Sequence changes in an antibody Fv against a bacterial UPF0033 domain-containing protein

This site on a bacterial UPF0033 domain-containing protein presents a binder with mixed chemistry: a nonpolar patch of proline, methionine and leucine, bordered by arginines, lysines and an aspartate. Every structure and binding effect described here is computed, and none is measured.

Target: MLETADSEVDARGLRCPMPLLKAKRALNALAPGQALAVLATDSGSVRDFAVFCEQSGHELLFSDERDGVYRYLLRKV

Starting Fv: VH: QVQLQQSGPRLVRPSQTLSLTCAISGDSVNSTNVMWSWIRQSPSRGLEWLGRTYYHRKLRNDYAVSVKSRITVNPDTSRNQFTLQLNSVTPEDTALYYCARSNWADVDFYIDYWGQGTLVTVSS VL: QSALTQPASVSGSPGQSITISCTGTSSNIGSDGFVSWYQQHPDKAPKVLLYDVSKRPSGVSSRFSGSKSGNTASLTISGLQAEDQADYHCSSDATRDAWVFGGGTKLTVL

Folding the sequences together gives this model.
Amino acid sequence: MLETADSEVDARGLRCPMPLLKAKRALNALAPGQALAVLATDSGSVRDFAVFCEQSGHELLFSDERDGVYRYLLRKV
Amino acid sequence: QVQLQQSGPRLVRPSQTLSLTCAISGDSVNSTNVMWSWIRQSPSRGLEWLGRTYYHRKLRNDYAVSVKSRITVNPDTSRNQFTLQLNSVTPEDTALYYCARSNWADVDFYIDYWGQGTLVTVSS
Amino acid sequence: QSALTQPASVSGSPGQSITISCTGTSSNIGSDGFVSWYQQHPDKAPKVLLYDVSKRPSGVSSRFSGSKSGNTASLTISGLQAEDQADYHCSSDATRDAWVFGGGTKLTVL
């Protein structure tokens, strides 16, 4: 079940690694347990967010793509 | 700690290629979490970002739309430097050229080191 | 025709506060782009003064502060000093792979 995000980053139109950089900035403003939604259009963002969540320990709750728009839901740990 | 030392010609004729080199000490051109840019400055245009090269899983380049058809920025890991090539120059390309490092490690993103600047005149 | 609009010049007396504006669009400053300010003394390379709107790097005086509202970012210099006389440049990393700068503002300390 998808959770409602506490904050959102619109990184559509940005090339890697800028979507990741914006997401990291937004996560620093969140408390543990809160969620961040991210929108991107660069397909390289799929691997960037997967690797980032694995390395940081933040949870990647949701990852999908539709019509060239990638959507992510991250929970700060 | 990090220093950027520029070199290259100061006079270039119209239609030729402007080539500049930025030598890096205190860091590596293939370091992750940094980007290497060329920025120019003129009285009429102010500061103008031209393009960058960086490693993020692979070698990447981004170029400003205004120069995208004429610009190449290349790293050289063996000499620890990066270069600017700007083709088909006109007098409007006369400017003070800077190389620069952008730090994007962690959550910070800004230019933290600048080269000394090279004034390039494009004239007959 | 810079993408970001700054006043061409501002002036102030020692001890005063001054503010330099930087107005862009919803596509850059308004879209939560990375906003930075750079100080440039004559014949010197610029140096970073503020990043991410209001953050100061180590070694930058707390007299420099920044804010953003809508499409306008602002740099405020309090307790103006003679050495603050310089050019000031704002920048924003726009959402379409366009890193843009303002035209620059010459600050004169009288």

Numbering is sequential along each chain. Binder residues carry the prefix VH or VL, and unprefixed residues are the target's. Initially, VH M35, VH Y54, VH W104, VH F109 and VL F34 cover the P17, M18 and L21 patch. Binder aspartates pair with R15 and R25, while VH H56 and VH R57 engage D48. Each trial is compared with the baseline, the best design so far.

Trial 1. Changing S to I at VH position 102 and G to W at VL position 33 is predicted to strengthen binding. In CDR-L1, the tryptophan rests against R25, which glycine only grazes, although VL D32 loses its backbone hydrogen bonds to K22 and R25. VH position 102 has no stable contact either way. The contributions cannot be separated, and both changes enter the baseline.

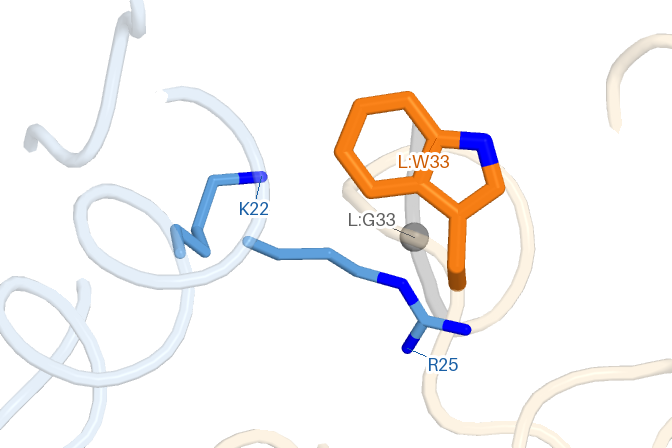
G to W at VL position 33 beside K22 and R25, with the old side chain gray, the new orange and target residues blue. Dashes in these pictures mark polar contacts in a single prediction; the description keeps to bonds found in a majority of the models.

Trial 2. R to K at VH position 57 is far inferior by the score. This CDR-H2 arginine forms a salt bridge with D48 and lies against R47 and V51, whereas the variant cannot be placed reliably. Since lysine keeps the charge, arginine's reach or flat guanidinium group probably matters.

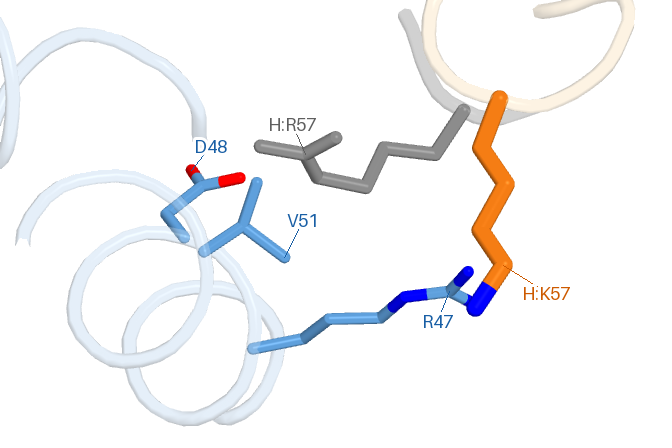
R to K at VH position 57, overlaid on the earlier pose, with R47, D48 and V51.

Trial 3. Reverting W to G at VL position 33, with D to N at VL position 97, is predicted to strengthen binding. The CDR-L3 aspartate has no stable contact in the baseline, but asparagine hydrogen-bonds to the G13 and R15 backbone and lies against L14 and R15. Its amide can donate hydrogen bonds, which may suit this loop. The reversion may also contribute, as VL D32 regains polar contact with R25. Both changes are kept.

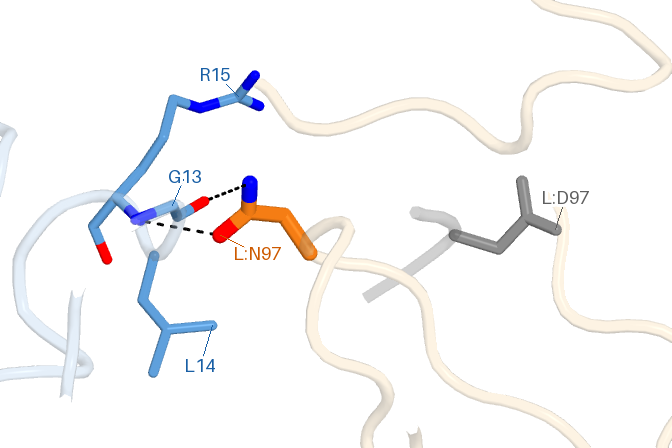
D to N at VL position 97, with the old binder overlaid on the new pose, beside G13, L14 and R15.

Trial 4. D to G at VL position 32 is superior by the score and is kept. The salt bridge to R25 disappears, but the binder backbone here now hydrogen-bonds to K22 as well as R25, and VL N97 shifts its packing from L14 to M18. Glycine's flexibility may let CDR-L1 fit the helix better.

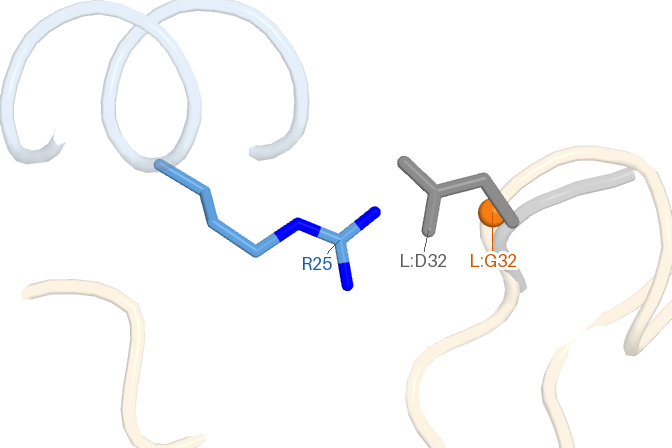
D to G at VL position 32, beside R25.

Trial 5. Y to F at VH position 54 with F to D at VH position 109 is predicted to weaken binding greatly. No reliable pose results. In the baseline, the tyrosine hydrogen-bonds to the C16 backbone and touches P17, while the phenylalanine covers M18 and L21. Burying a carboxylate against these nonpolar residues is plausibly costly, though neither change is isolated.

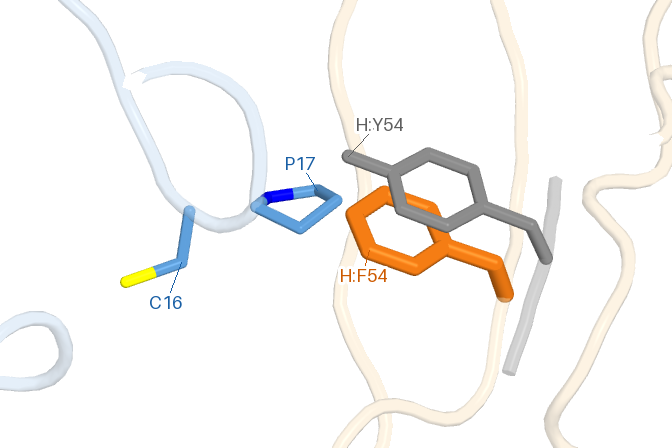
Y to F at VH position 54, beside C16 and P17.

Trial 6. R to N at VH position 57 with S to D at VL position 31 is inferior by the score. Asparagine hydrogen-bonds to R47 and D48 but gives up the salt bridge and the V51 contact. VL position 31 loses its marginal contact with K22, and VL D93 disengages from M18 and K22. Either set of losses could be responsible.

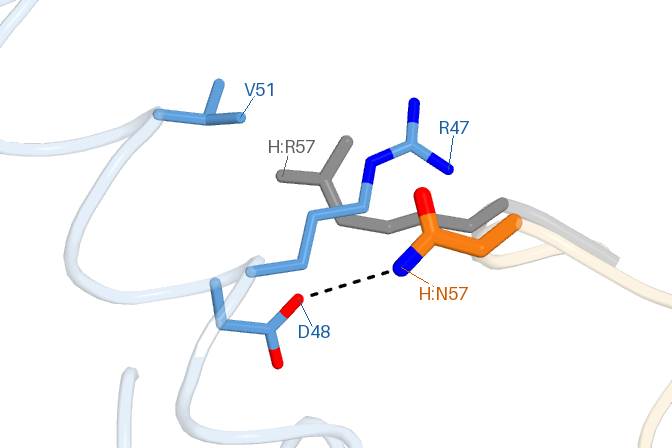
R to N at VH position 57, beside R47, D48 and V51.

Trial 7. F to W at VL position 34 with R to K at VL position 96 leaves predicted binding about the same. Tryptophan covers M18, L21, K22 and R25 as phenylalanine does, suggesting room for a larger ring. VL position 96 loses its backbone hydrogen bond to R15, while VH R60 gains a salt bridge to D42. The baseline stands.

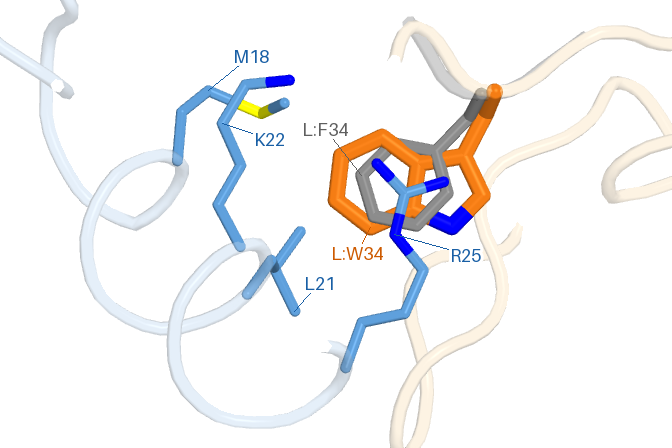
F to W at VL position 34, among M18, L21, K22 and R25.

Trial 8. R to H at VH position 60 with G to D at VL position 32 is predicted to weaken binding. Histidine loses only a glancing contact with C16. Aspartate restores the R25 salt bridge, while VL N97 leaves M18. Together with trial 4, this suggests that glycine is worth more here than the charge pair.

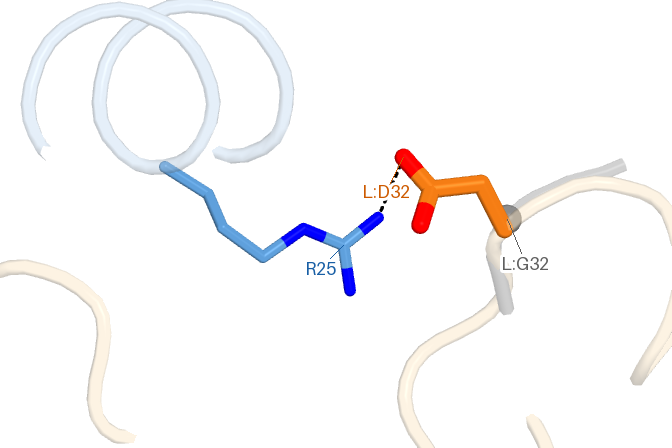
G to D at VL position 32, beside R25.

Trial 9. N to S at VH position 30 is about equivalent by the score and is not kept. Neither residue at this CDR-H1 position stably contacts the target.

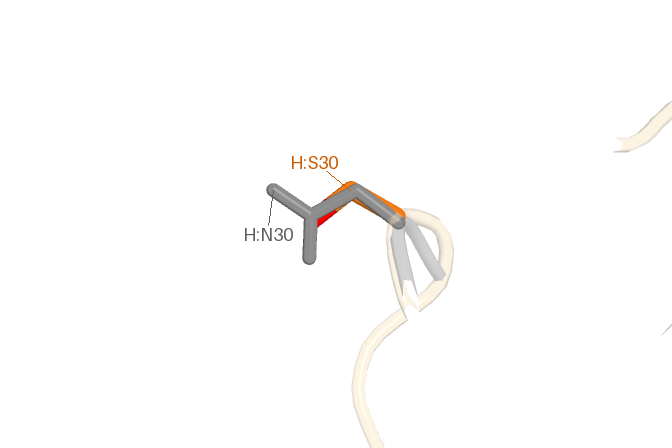
N to S at VH position 30, with no target residue near enough to draw.

Trial 10. F to Y at VH position 109 with R to A at VL position 96 has little predicted effect, so the baseline remains. Tyrosine preserves the packing against M18 and L21. Alanine keeps the backbone hydrogen bond to R15 and adds one to G13, suggesting that the binder's arginine side chain is dispensable.

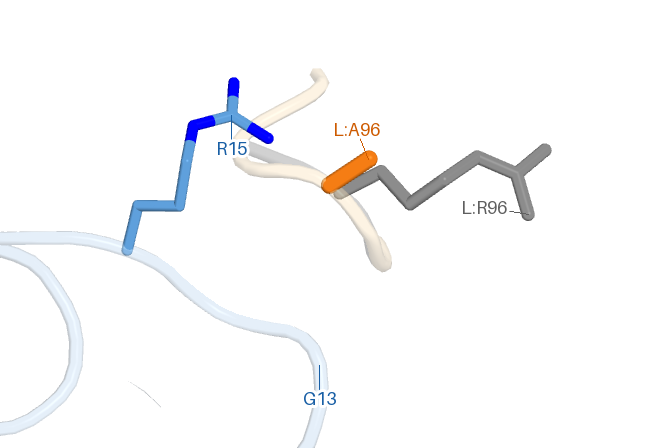
R to A at VL position 96, beside G13 and R15.

Trial 11. H to Y at VH position 56 with R to S at VL position 96 scores about level with the baseline and is not adopted. Tyrosine retains the P17 packing and D48 hydrogen bond and also reaches C16, so either polar ring appears to serve. Serine loses the backbone hydrogen bond to R15.

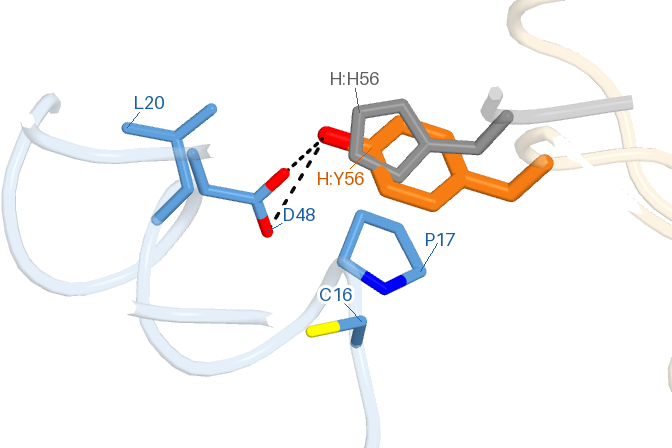
H to Y at VH position 56, among C16, P17, L20 and D48.

Trial 12. R to T at VH position 52 with D to F at VL position 52 is far inferior by the score. The variant's placement is uncertain. In the baseline, the arginine only brushes M18, while the CDR-L2 aspartate pairs with R25. Replacing that charge partner with a bulky ring may be costly, but the VH change could also matter.

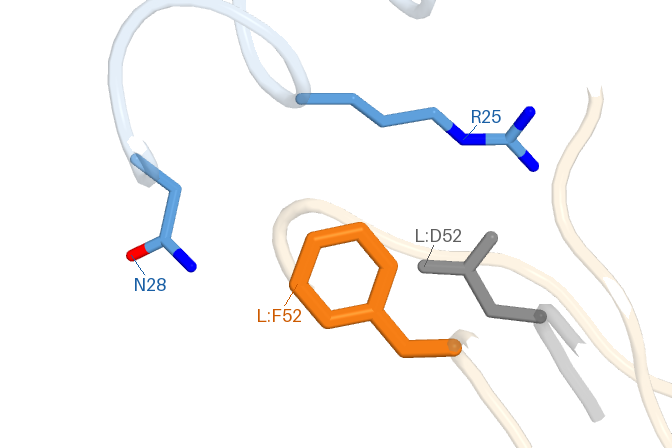
D to F at VL position 52, beside R25 and N28.

Trial 13. Y to F at VH position 54 with F to I at VH position 109 leaves predicted binding essentially unchanged, and neither is kept. Phenylalanine holds P17 without the hydrogen bond to C16, and isoleucine still covers M18 and L21. This points to the aspartate as the likely problem in trial 5.

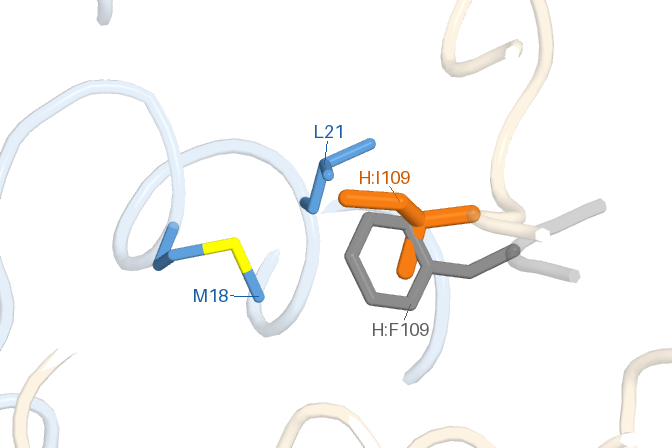
F to I at VH position 109, beside M18 and L21.

Trial 14. F to T at VL position 34 with D to N at VL position 52 is predicted to weaken binding. The small threonine reaches R25 but no longer M18, L21 or K22, and the neutral asparagine loses the R25 salt bridge. VL D93 switches from K22 to R25. Lost nonpolar cover and altered charge pairing may both contribute.

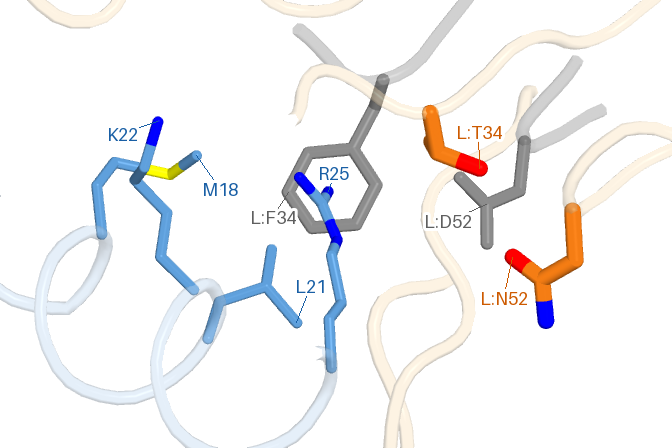
F to T at VL position 34 and D to N at VL position 52, with M18, L21, K22 and R25.

Trial 15. R to N at VH position 60 is neutral by the score and is not retained. Arginine skims C16, whereas asparagine rests against R15. VH K58 also approaches R15, and repulsion between them may offset any gain.

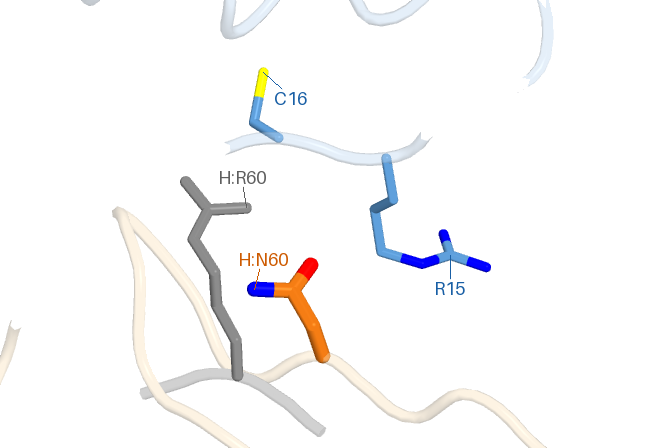
R to N at VH position 60, beside R15 and C16.

Trial 16. H to K at VH position 56, R to A at VH position 57, G to D at VL position 33 and F to Y at VL position 34 are together predicted to weaken binding sharply. No dependable pose emerges. The VH changes replace both partners of D48, a plausible cause. However, the VL changes add a charge near K22 and R25 and a hydroxyl to the ring covering M18 and L21, and cannot be excluded.

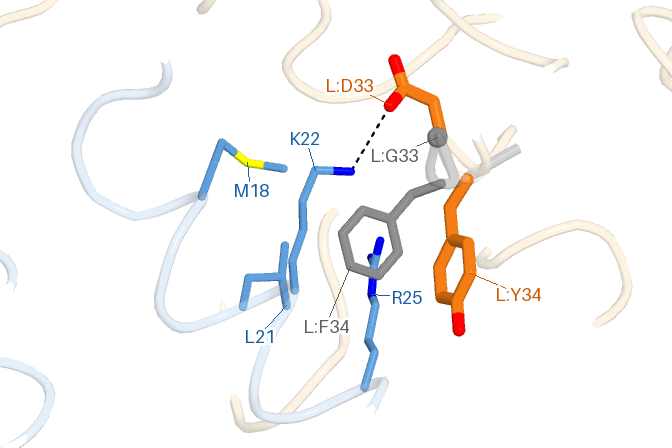
F to Y at VL position 34 and G to D at VL position 33, with M18, L21, K22 and R25.

Trial 17. Combining R to I at VH position 60, W to N at VH position 104, V to T at VH position 107 and A to T at VL position 94 is superior by the score, and all are kept. In CDR-H3, asparagine gives up most of tryptophan's contact with P17 and L21, threonine keeps K24 but loses R25, and VH D106 gains a backbone hydrogen bond to K24. VH I60 only grazes R15 and C16, as VL T94 does L14. These contacts do not clearly explain the gain.

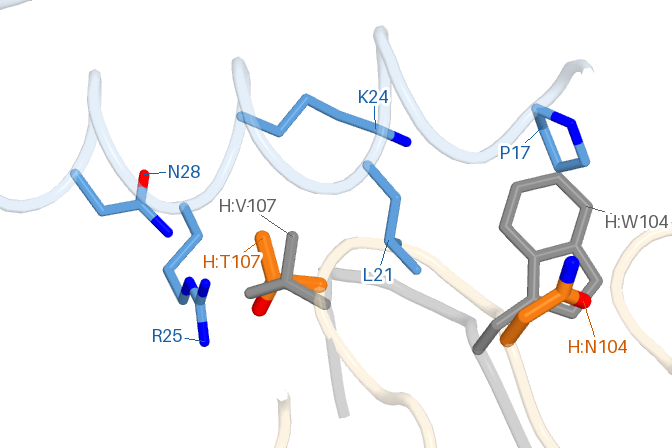
V to T at VH position 107 and W to N at VH position 104, with P17, L21, K24, R25 and N28.

The trial 17 design is the best overall and is far superior to the start by the score. It carries VH I60, VH I102, VH N104, VH T107, VL G32, VL T94 and VL N97, and its interface is modelled with confidence.

Final Fv: VH: QVQLQQSGPRLVRPSQTLSLTCAISGDSVNSTNVMWSWIRQSPSRGLEWLGRTYYHRKLINDYAVSVKSRITVNPDTSRNQFTLQLNSVTPEDTALYYCARINNADTDFYIDYWGQGTLVTVSS VL: QSALTQPASVSGSPGQSITISCTGTSSNIGSGGFVSWYQQHPDKAPKVLLYDVSKRPSGVSSRFSGSKSGNTASLTISGLQAEDQADYHCSSDTTRNAWVFGGGTKLTVL

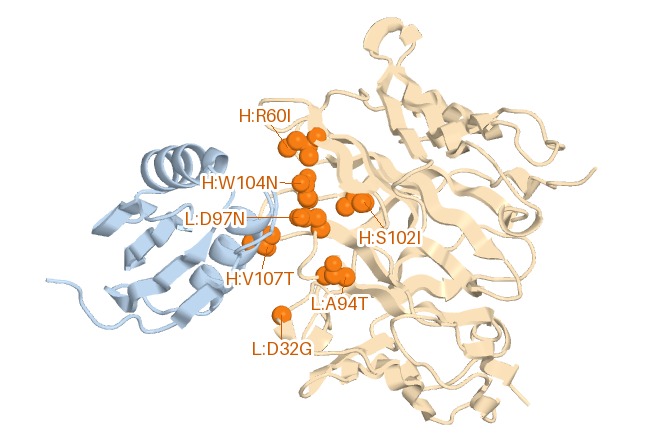
The final complex, with the target pale blue, the binder pale orange and side chains that differ from the start as orange spheres.

The predictions favor uncharged cover over P17, M18 and L21: an aromatic ring at VH position 54 and VL position 34, and a sizeable aromatic or aliphatic residue at VH position 109. Facing D48, they favor a hydrogen-bonding ring at VH position 56 and arginine at VH position 57. VH D62, VL D93 and VL D52 supply carboxylates for R15, K22 and R25, respectively.

Acid is not preferred everywhere along this basic rim. Glycine is favored at VL position 32, and the better designs carry asparagine at VL position 97, both forming hydrogen bonds that involve backbone. The predictions argue against replacing VH R57, even with lysine. Less certainly, because the changes come in combination, they also disfavor aspartate at VH position 109, a small residue at VL position 34 and loss of the carboxylate at VL position 52.